Q: The target is an archaeal DUF371 domain-containing protein: MEITIVGTGHKNINATHKTTLEITKEPYLTPTGDCIVGINIDKSMVDFSEEIREKIRSSDKIIVEIIVGDLKETIVGKGHKDLILNHPTDIVIRKSNFICPRTLIINADKSANDLNREIVERLKKGENLIFKIIIL

The starting design is a 79-residue minibinder: MEYEFRRELESIFEEVERGGDYEDARHEVRSLRERLRRAGGNGRLERIAAILEALLENPSFRNPDSYRRLRDYFRRSSR

A model of the two together, with the target as the first chain:
């Protein structure tokens, strides 16, 4: 099962946050938004079917691919039965096990700070990103 | 909108109550405060979030008991 989300880069993407990675429907990004790697996304968790939500909640391995042009970063984490998965604008990947309304997956092996810097530089130039969620 | 912010605050209080990831909680409350201000603000929720962020920034208060009074105040203000 696979969900594909498309967003855009922004000149203020720093991707330096050590424990989270975020994408958002909002068009705003200042340099202090250090976890945000994509803005203006075309869909958020509110747009998931309940079937998708249940698959995420029950999965112990979820793969997120961040694709910018010909470059790809792969992030692995897991779902949790208490994930809410209906936030209207924001999607957050966490290395921790913290669950809040914005959390997509927990115990991720990578955060914004772990992204390939070449990907980050292309995002800073405004290139589009593909955020692909693969539920095994 | 105010309902969504309240749910986020509730989740942050739950994280600190269980002795979870205080740095992640601090980052989340900072993000929430920025989003609250952009949404036009709610003076009460913003004040609670401001106090919560201040506590989370001080390592001496990174224990569950330090947040109990603020959480109780927050939950009583849920009208």
């Amino acid at each position: 099962m696979e969900i594909t989300i498309v967003g855009t880069g922004h000149k203020n993407i720093n991707a330096t946050h050590k424990t989270t990675l975020e994408i958002t429907k909002e068009p705003y990004l200042t340099p202090t938004g250090d976890c945000i790697v994509g803005i203006n996304i075309d869909k958020s968790m509110v747009d998931f079917s309940e079937e998708i939500r249940e698959k995420i909640r029950s999965s112990d391995k979820i793969i997120v691919e961040i694709i910018v042009g010909d470059l790809k970063e792969t992030i692995v984490g897991k779902g949790h039965k208490d994930l809410i998965l209906n936030h209207p604008t924001d999607i957050v990947i966490r290395k921790s096990n913290f669950i809040c309304p914005r959390t997509l997956i927990i115990n991720a092996d990578k955060s914004a700070n772990d992204l390939n810097r070449e990907i980050v530089e292309r995002l800073k130039k405004g290139e589009n990103l593909i955020f692909k969620i693969i539920i095994l | 909108m105010e309902y969504e912010f309240r749910r986020e605050l509730e989740s942050i209080f739950e994280e600190v109550e269980r002795g979870g990831d205080y740095e992640d909680a601090r980052h989340e409350v900072r993000s929430l405060r920025e989003r609250l201000r952009r949404a036009g603000g709610n003076g009460r929720l913003e004040r609670i979030a401001a106090i919560l962020e201040a506590l989370l920034e001080n390592p001496s208060f990174r224990n569950p008991d330090s947040y109990r009074r603020l959480r109780d105040y927050f939950r009583r203000s849920s009208r």

Where do they meet?

A: The binder's first helix lies along target Pro88, Phe98, Cys100 and Pro101. Its second faces target Arg94, Ser96 and Arg102, and also reaches His17, Glu26, Tyr28 and Cys35. Every structure and effect on binding here is a model's prediction, not a measurement.

Q: Call the best design so far the template. The first step changes binder arginine 7 to methionine and aspartate 24 to arginine. Is that a gain or a loss for binding?

A: A large predicted loss. In the template, binder Asp24 forms a salt bridge with target Arg94, hydrogen-bonds to Ser96 and rests on Phe98, while binder Arg7 only grazes the surface. The variant cannot be placed reliably. Repulsion between the new arginine and target Arg94 is plausible, though this step doesn't separate the mutations.

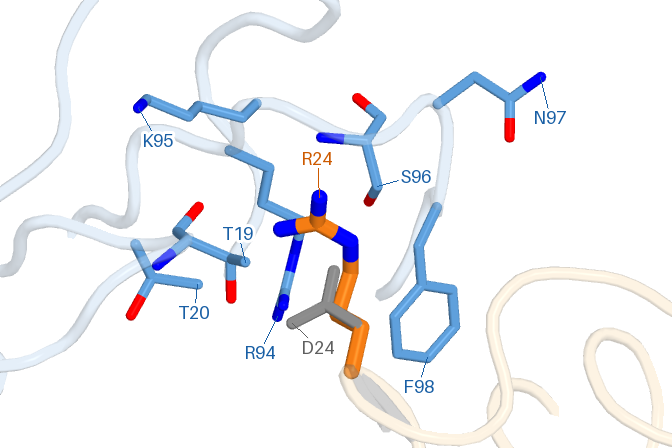
Aspartate 24 to arginine, laid onto the template's pose near target Arg94, Ser96 and Phe98, with the old side chain gray, the new orange and target residues blue. The close-ups each come from a single predicted structure, whose polar contacts are dashed; the text counts only contacts that most of the models share.

Q: Does changing glutamate 28 to tryptophan and arginine 30 to lysine give better affinity than the template has?

A: No, much poorer predicted affinity, with no dependable binding position. Binder Glu28 pairs with both target Arg94 and Arg102, whereas binder Arg30 makes no lasting contact. Losing the acid between those arginines is the likelier cause.

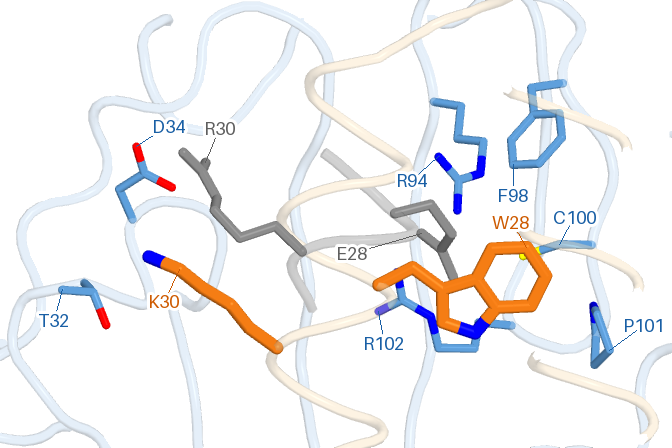
Glutamate 28 to tryptophan and arginine 30 to lysine, with target Arg94, Phe98 and Arg102.

Q: How do arginine 7 to lysine and glutamate 15 to isoleucine look for binding?

A: Poor; modelled binding deteriorates sharply. On the first helix, Lys7 skims the target much as arginine does, and Ile15 keeps the contact with target Phe98. Binder Asp21 leaves target Ser96, while binder Glu28 settles against target Arg94. These small shifts don't explain so large a drop.

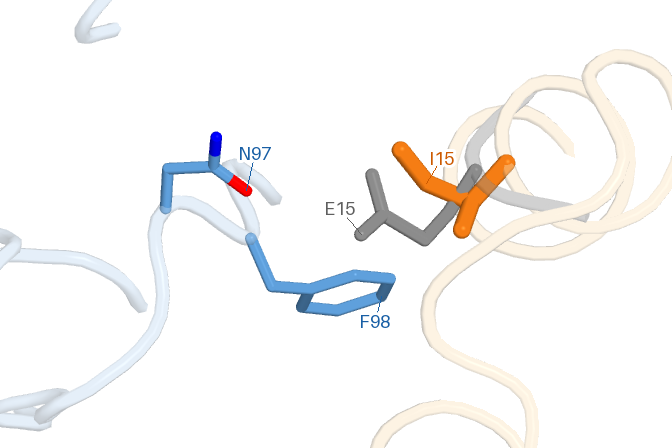
Glutamate 15 to isoleucine, beside target Asn97 and Phe98.

Q: Tell me if changing glutamate 4 to leucine and glutamate 15 to leucine compromises binding.

A: It doesn't; it strengthens predicted binding, and this becomes the template. Binder Leu4 keeps the contact with target Pro88 and adds Pro101, while binder Leu15 stays against target Phe98. Binder Met1, Arg7 and Ser11 also gain contacts, although Asp24 loses its hold on target Arg94 and Phe98. Leucine probably suits these nonpolar rings better than glutamate, but neither mutation can be credited alone.

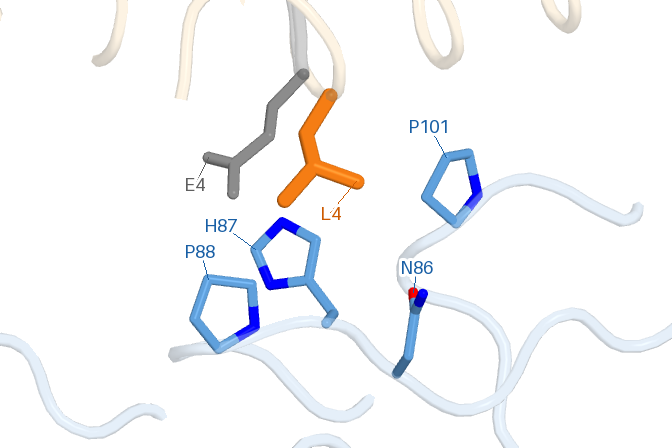
Glutamate 4 to leucine, beside target Pro88 and Pro101.

Q: With both leucines in place, is arginine 18 to glutamine a gain or a loss?

A: Seemingly neither; the prediction is a wash. Binder Arg18 only brushes target Asn97, and glutamine makes no lasting contact, so little appears to be at stake. The template keeps arginine.

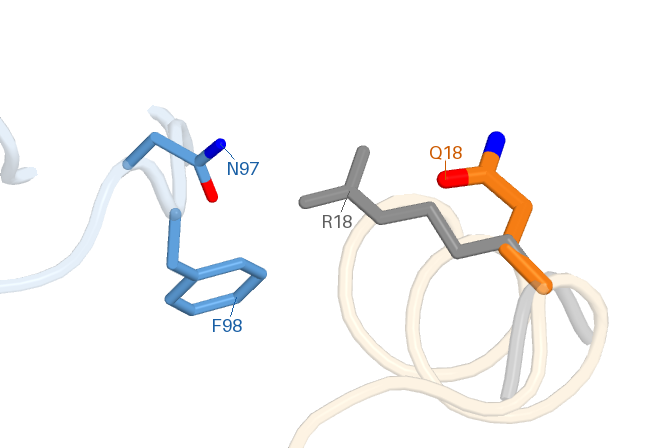
Arginine 18 to glutamine, near target Asn97 and Phe98.

Q: Do glutamate 8 to tyrosine and aspartate 24 to methionine improve on the template's affinity?

A: No, computed affinity is far poorer. Binder Tyr8 still lies against target Cys100 and Pro101, but offers Arg102 a hydrogen bond in place of a salt bridge. Binder Met24 trades a hydrogen bond to target Thr19 for contact with Ser96 and Phe98. Removing two acids from an arginine-bearing site may be the cost, despite new polar contacts from binder Ser31 and Arg35.

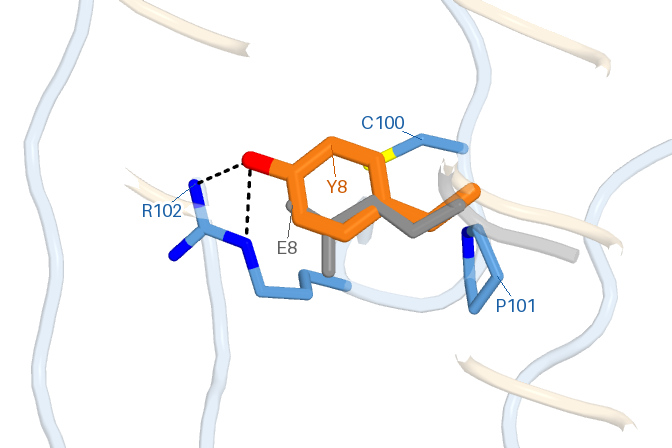
Glutamate 8 to tyrosine, with target Cys100, Pro101 and Arg102.

Q: How does arginine 7 to methionine look alongside arginine 18 to glutamine?

A: Unremarkable, with predicted binding about unchanged, so the template stays. Binder Met7 keeps the contact with target Pro101 and adds Ile84, while binder Gln18 has no steady partner. Since methionine is tolerated here, the first step's loss more likely comes from binder Arg24.

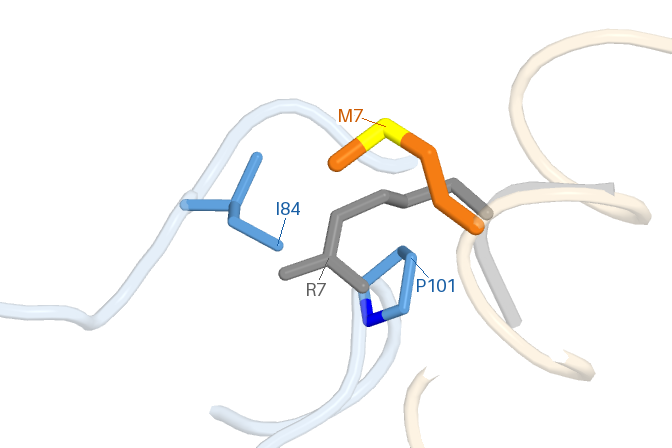
Arginine 7 to methionine, beside target Ile84 and Pro101.

Q: Tell me if aspartate 72 to glutamate compromises binding.

A: No, binding is expected to stay about the same. Position 72 is on the binder's fourth helix, where neither acid steadily meets the target. The mutation isn't kept.

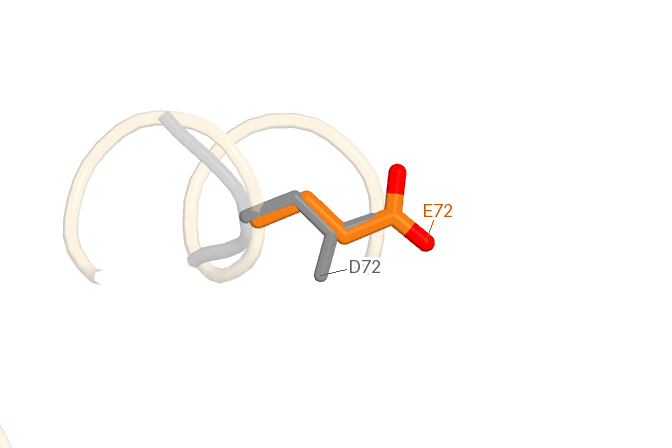
Aspartate 72 to glutamate, with no target residue close enough to draw.

Q: Are serine 11 to glycine and leucine 15 to valine together a gain or a loss?

A: A heavy loss, by prediction. Binder Ser11 sits against target Phe98 and Cys100, whereas glycine hardly reaches Phe98. Binder Val15 still touches that ring. Thinner packing could be responsible, as could a less stable helix, since both replacements favor helices less than the residues they replace.

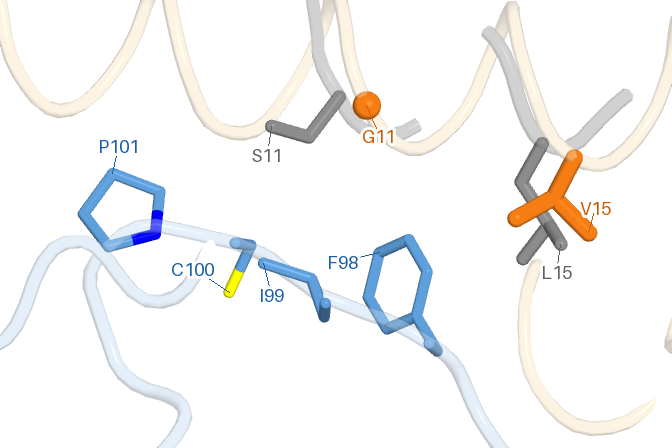
Serine 11 to glycine and leucine 15 to valine, along target Phe98, Ile99, Cys100 and Pro101.

Q: Do glutamate 8 to phenylalanine and serine 31 to tyrosine give better affinity?

A: No, far poorer modelled affinity. Binder Phe8 adds contact with target Phe98 but cannot form the salt bridge to Arg102. Binder Tyr31 presses on target Ile36 and Arg102, where serine only grazes the arginine. Meanwhile binder Met1, Arg7 and Arg35 lose contacts, so both lost charge and added bulk may matter.

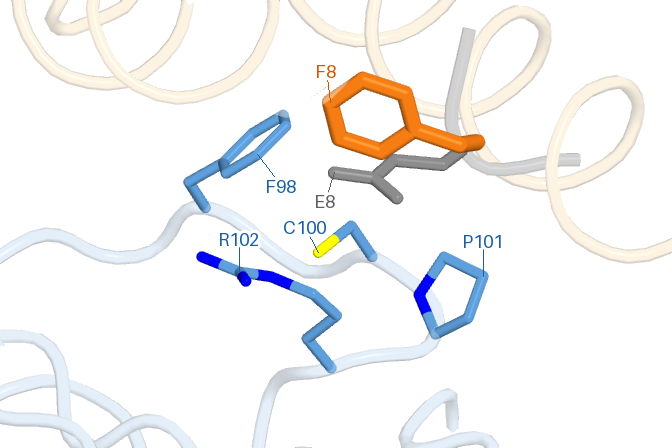
Glutamate 8 to phenylalanine, with target Phe98, Cys100, Pro101 and Arg102.

Q: How does glutamate 28 to phenylalanine look?

A: Poor; predicted binding falls steeply. Binder Phe28 retains the contact with target Phe98, but the salt bridges to Arg94 and Arg102 disappear. As a lone mutation, it is good evidence that an aromatic ring can't stand in for this acid.

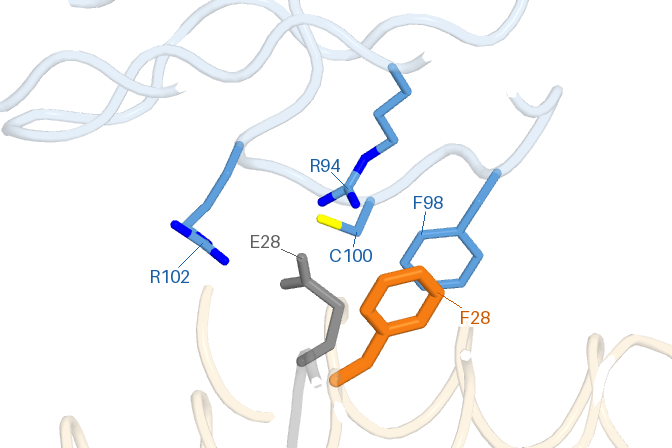
Glutamate 28 to phenylalanine, among target Arg94, Phe98 and Arg102.

Q: Tell me if aspartate 24 to glutamate compromises binding.

A: It doesn't; computed binding strengthens, and Glu24 joins the template. With the leucines present, binder Asp24 hydrogen-bonds to target Thr19. Glutamate instead recovers the salt bridge to target Arg94, the hydrogen bond to Ser96 and the contact with Phe98. Its extra methylene presumably supplies the reach.

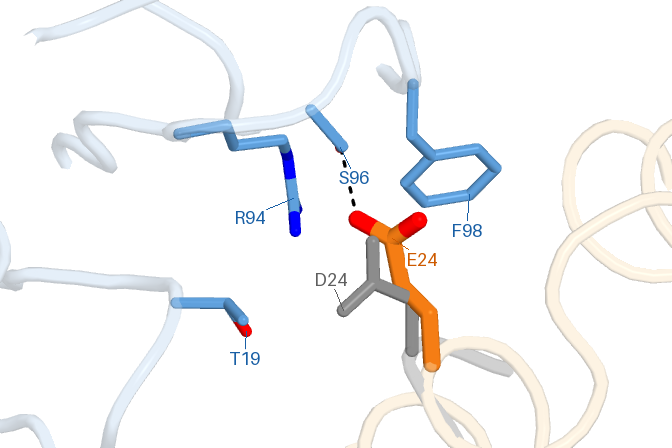
Aspartate 24 to glutamate, with target Thr19, Arg94, Ser96 and Phe98.

Q: Is methionine 1 to phenylalanine, with glutamate 8 to tyrosine, a gain or a loss?

A: A large loss in the model. At the binder's tip, Phe1 gives up methionine's contact with target Pro88. Binder Tyr8 again swaps the salt bridge to target Arg102 for a hydrogen bond. That recurring change casts suspicion on position 8, though either mutation could contribute.

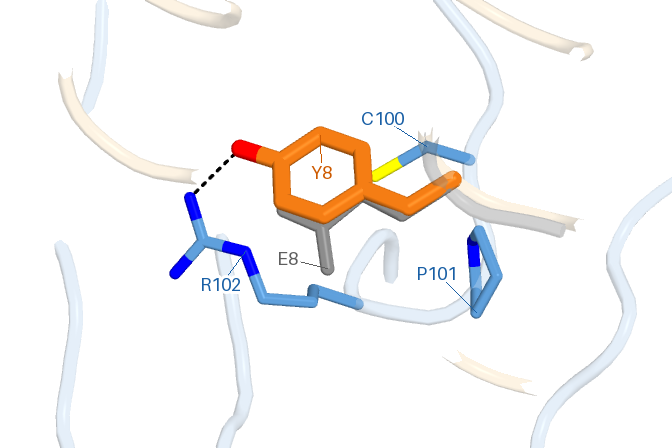
Glutamate 8 to tyrosine, beside target Cys100, Pro101 and Arg102.

Q: Does glutamate 8 to lysine give better affinity than the template has?

A: No, predicted affinity is much poorer, and the binder has no trustworthy placement. Lysine puts a positive charge where binder Glu8 pairs with target Arg102, probably turning attraction into repulsion. A need for that salt bridge would also fit the tyrosine and phenylalanine variants.

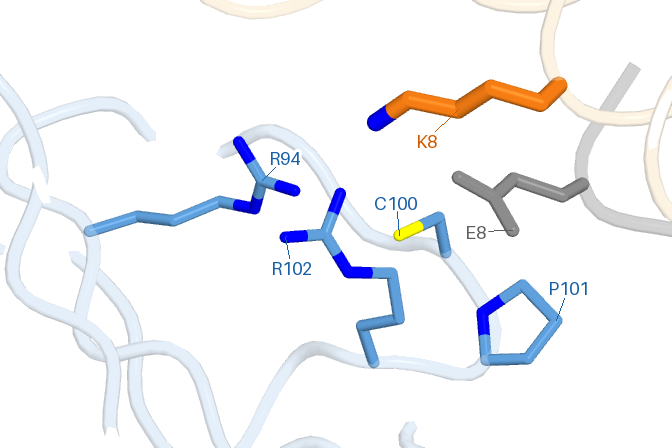
Glutamate 8 to lysine, with target Arg94, Cys100, Pro101 and Arg102.

Q: How do arginine 7 to tyrosine and arginine 18 to tyrosine look?

A: Unremarkable; expected binding hardly moves, and neither is kept. Binder Tyr7 adds target Pro101 to its contact with Ile84, while binder Glu8 loses touch with that proline. Binder Tyr18 drops arginine's glancing contacts with target Asn97 and Phe98. Both positions seem tolerant.

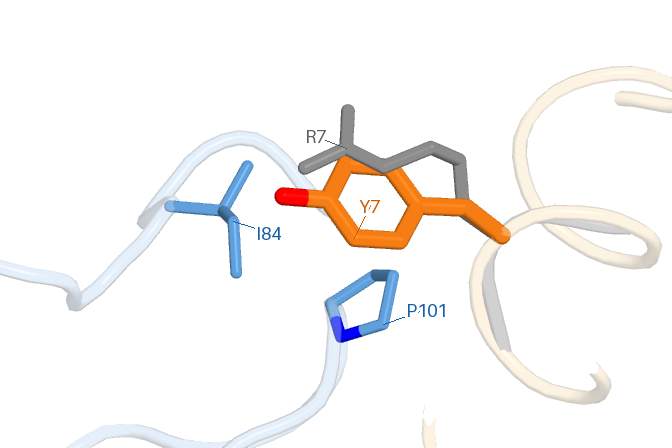
Arginine 7 to tyrosine, beside target Ile84 and Pro101.

Q: Tell me if changing glutamate 28 to aspartate and arginine 71 to histidine compromises binding.

A: It doesn't; predicted binding is stronger, and both are kept. Binder Asp28 holds the salt bridges to target Arg94 and Arg102 but no longer leans on Phe98. Binder His27 gains contact with target Cys35 and loses a hydrogen bond to His17. Position 71, on the fourth helix, has no steady contact before or after. The shorter acid may fit better, but its effect isn't isolated.

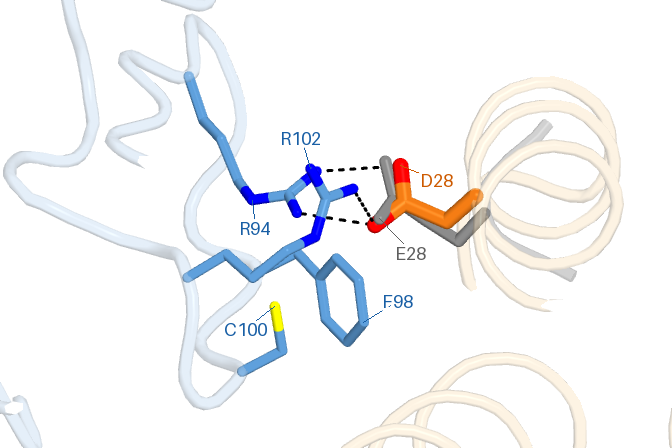
Glutamate 28 to aspartate, among target Arg94, Phe98 and Arg102.

Q: Which design is best overall?

A: The one from that step: MEYLFRRELESIFELVERGGDYEEARHDVRSLRERLRRAGGNGRLERIAAILEALLENPSFRNPDSYRRLHDYFRRSSR

It carries glutamate 4 to leucine, glutamate 15 to leucine, aspartate 24 to glutamate, glutamate 28 to aspartate and arginine 71 to histidine. Its predicted binding is far better than the starting design's, and its interface is modelled with confidence.

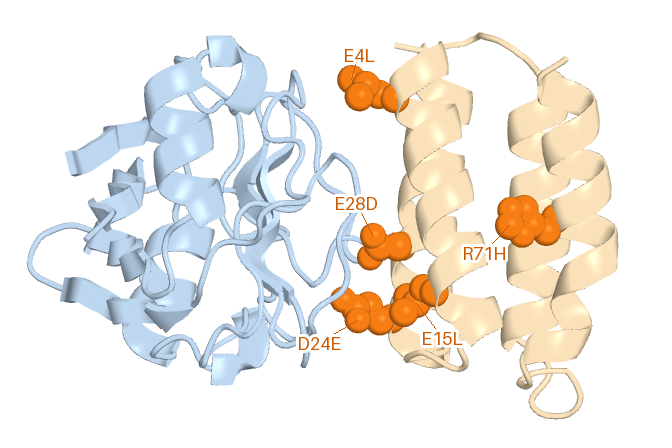
The final complex, with the target pale blue, the binder pale orange and side chains that differ from the start as orange spheres.

Q: What does this target want from a binder?

A: The predictions favor acids facing its arginines: binder Glu8 at target Arg102, binder Glu24 at target Arg94, and binder Asp28 between the two. Length appears to matter, with glutamate preferred at 24 and, less certainly, aspartate at 28.

They also favor nonpolar packing along the first helix, with binder Leu4 against target Pro88 and Pro101, and binder Ser11, Ile12 and Leu15 around target Phe98. Binder positions 7, 18 and 72 show room for variation without gain.

They argue against replacing the acids at 8 or 28 with aromatic residues, or reversing the charge at 8. Losing the acid at 24, glycine at 11, and beta-branched isoleucine or valine at 15 also look risky, though each is seen only alongside another mutation.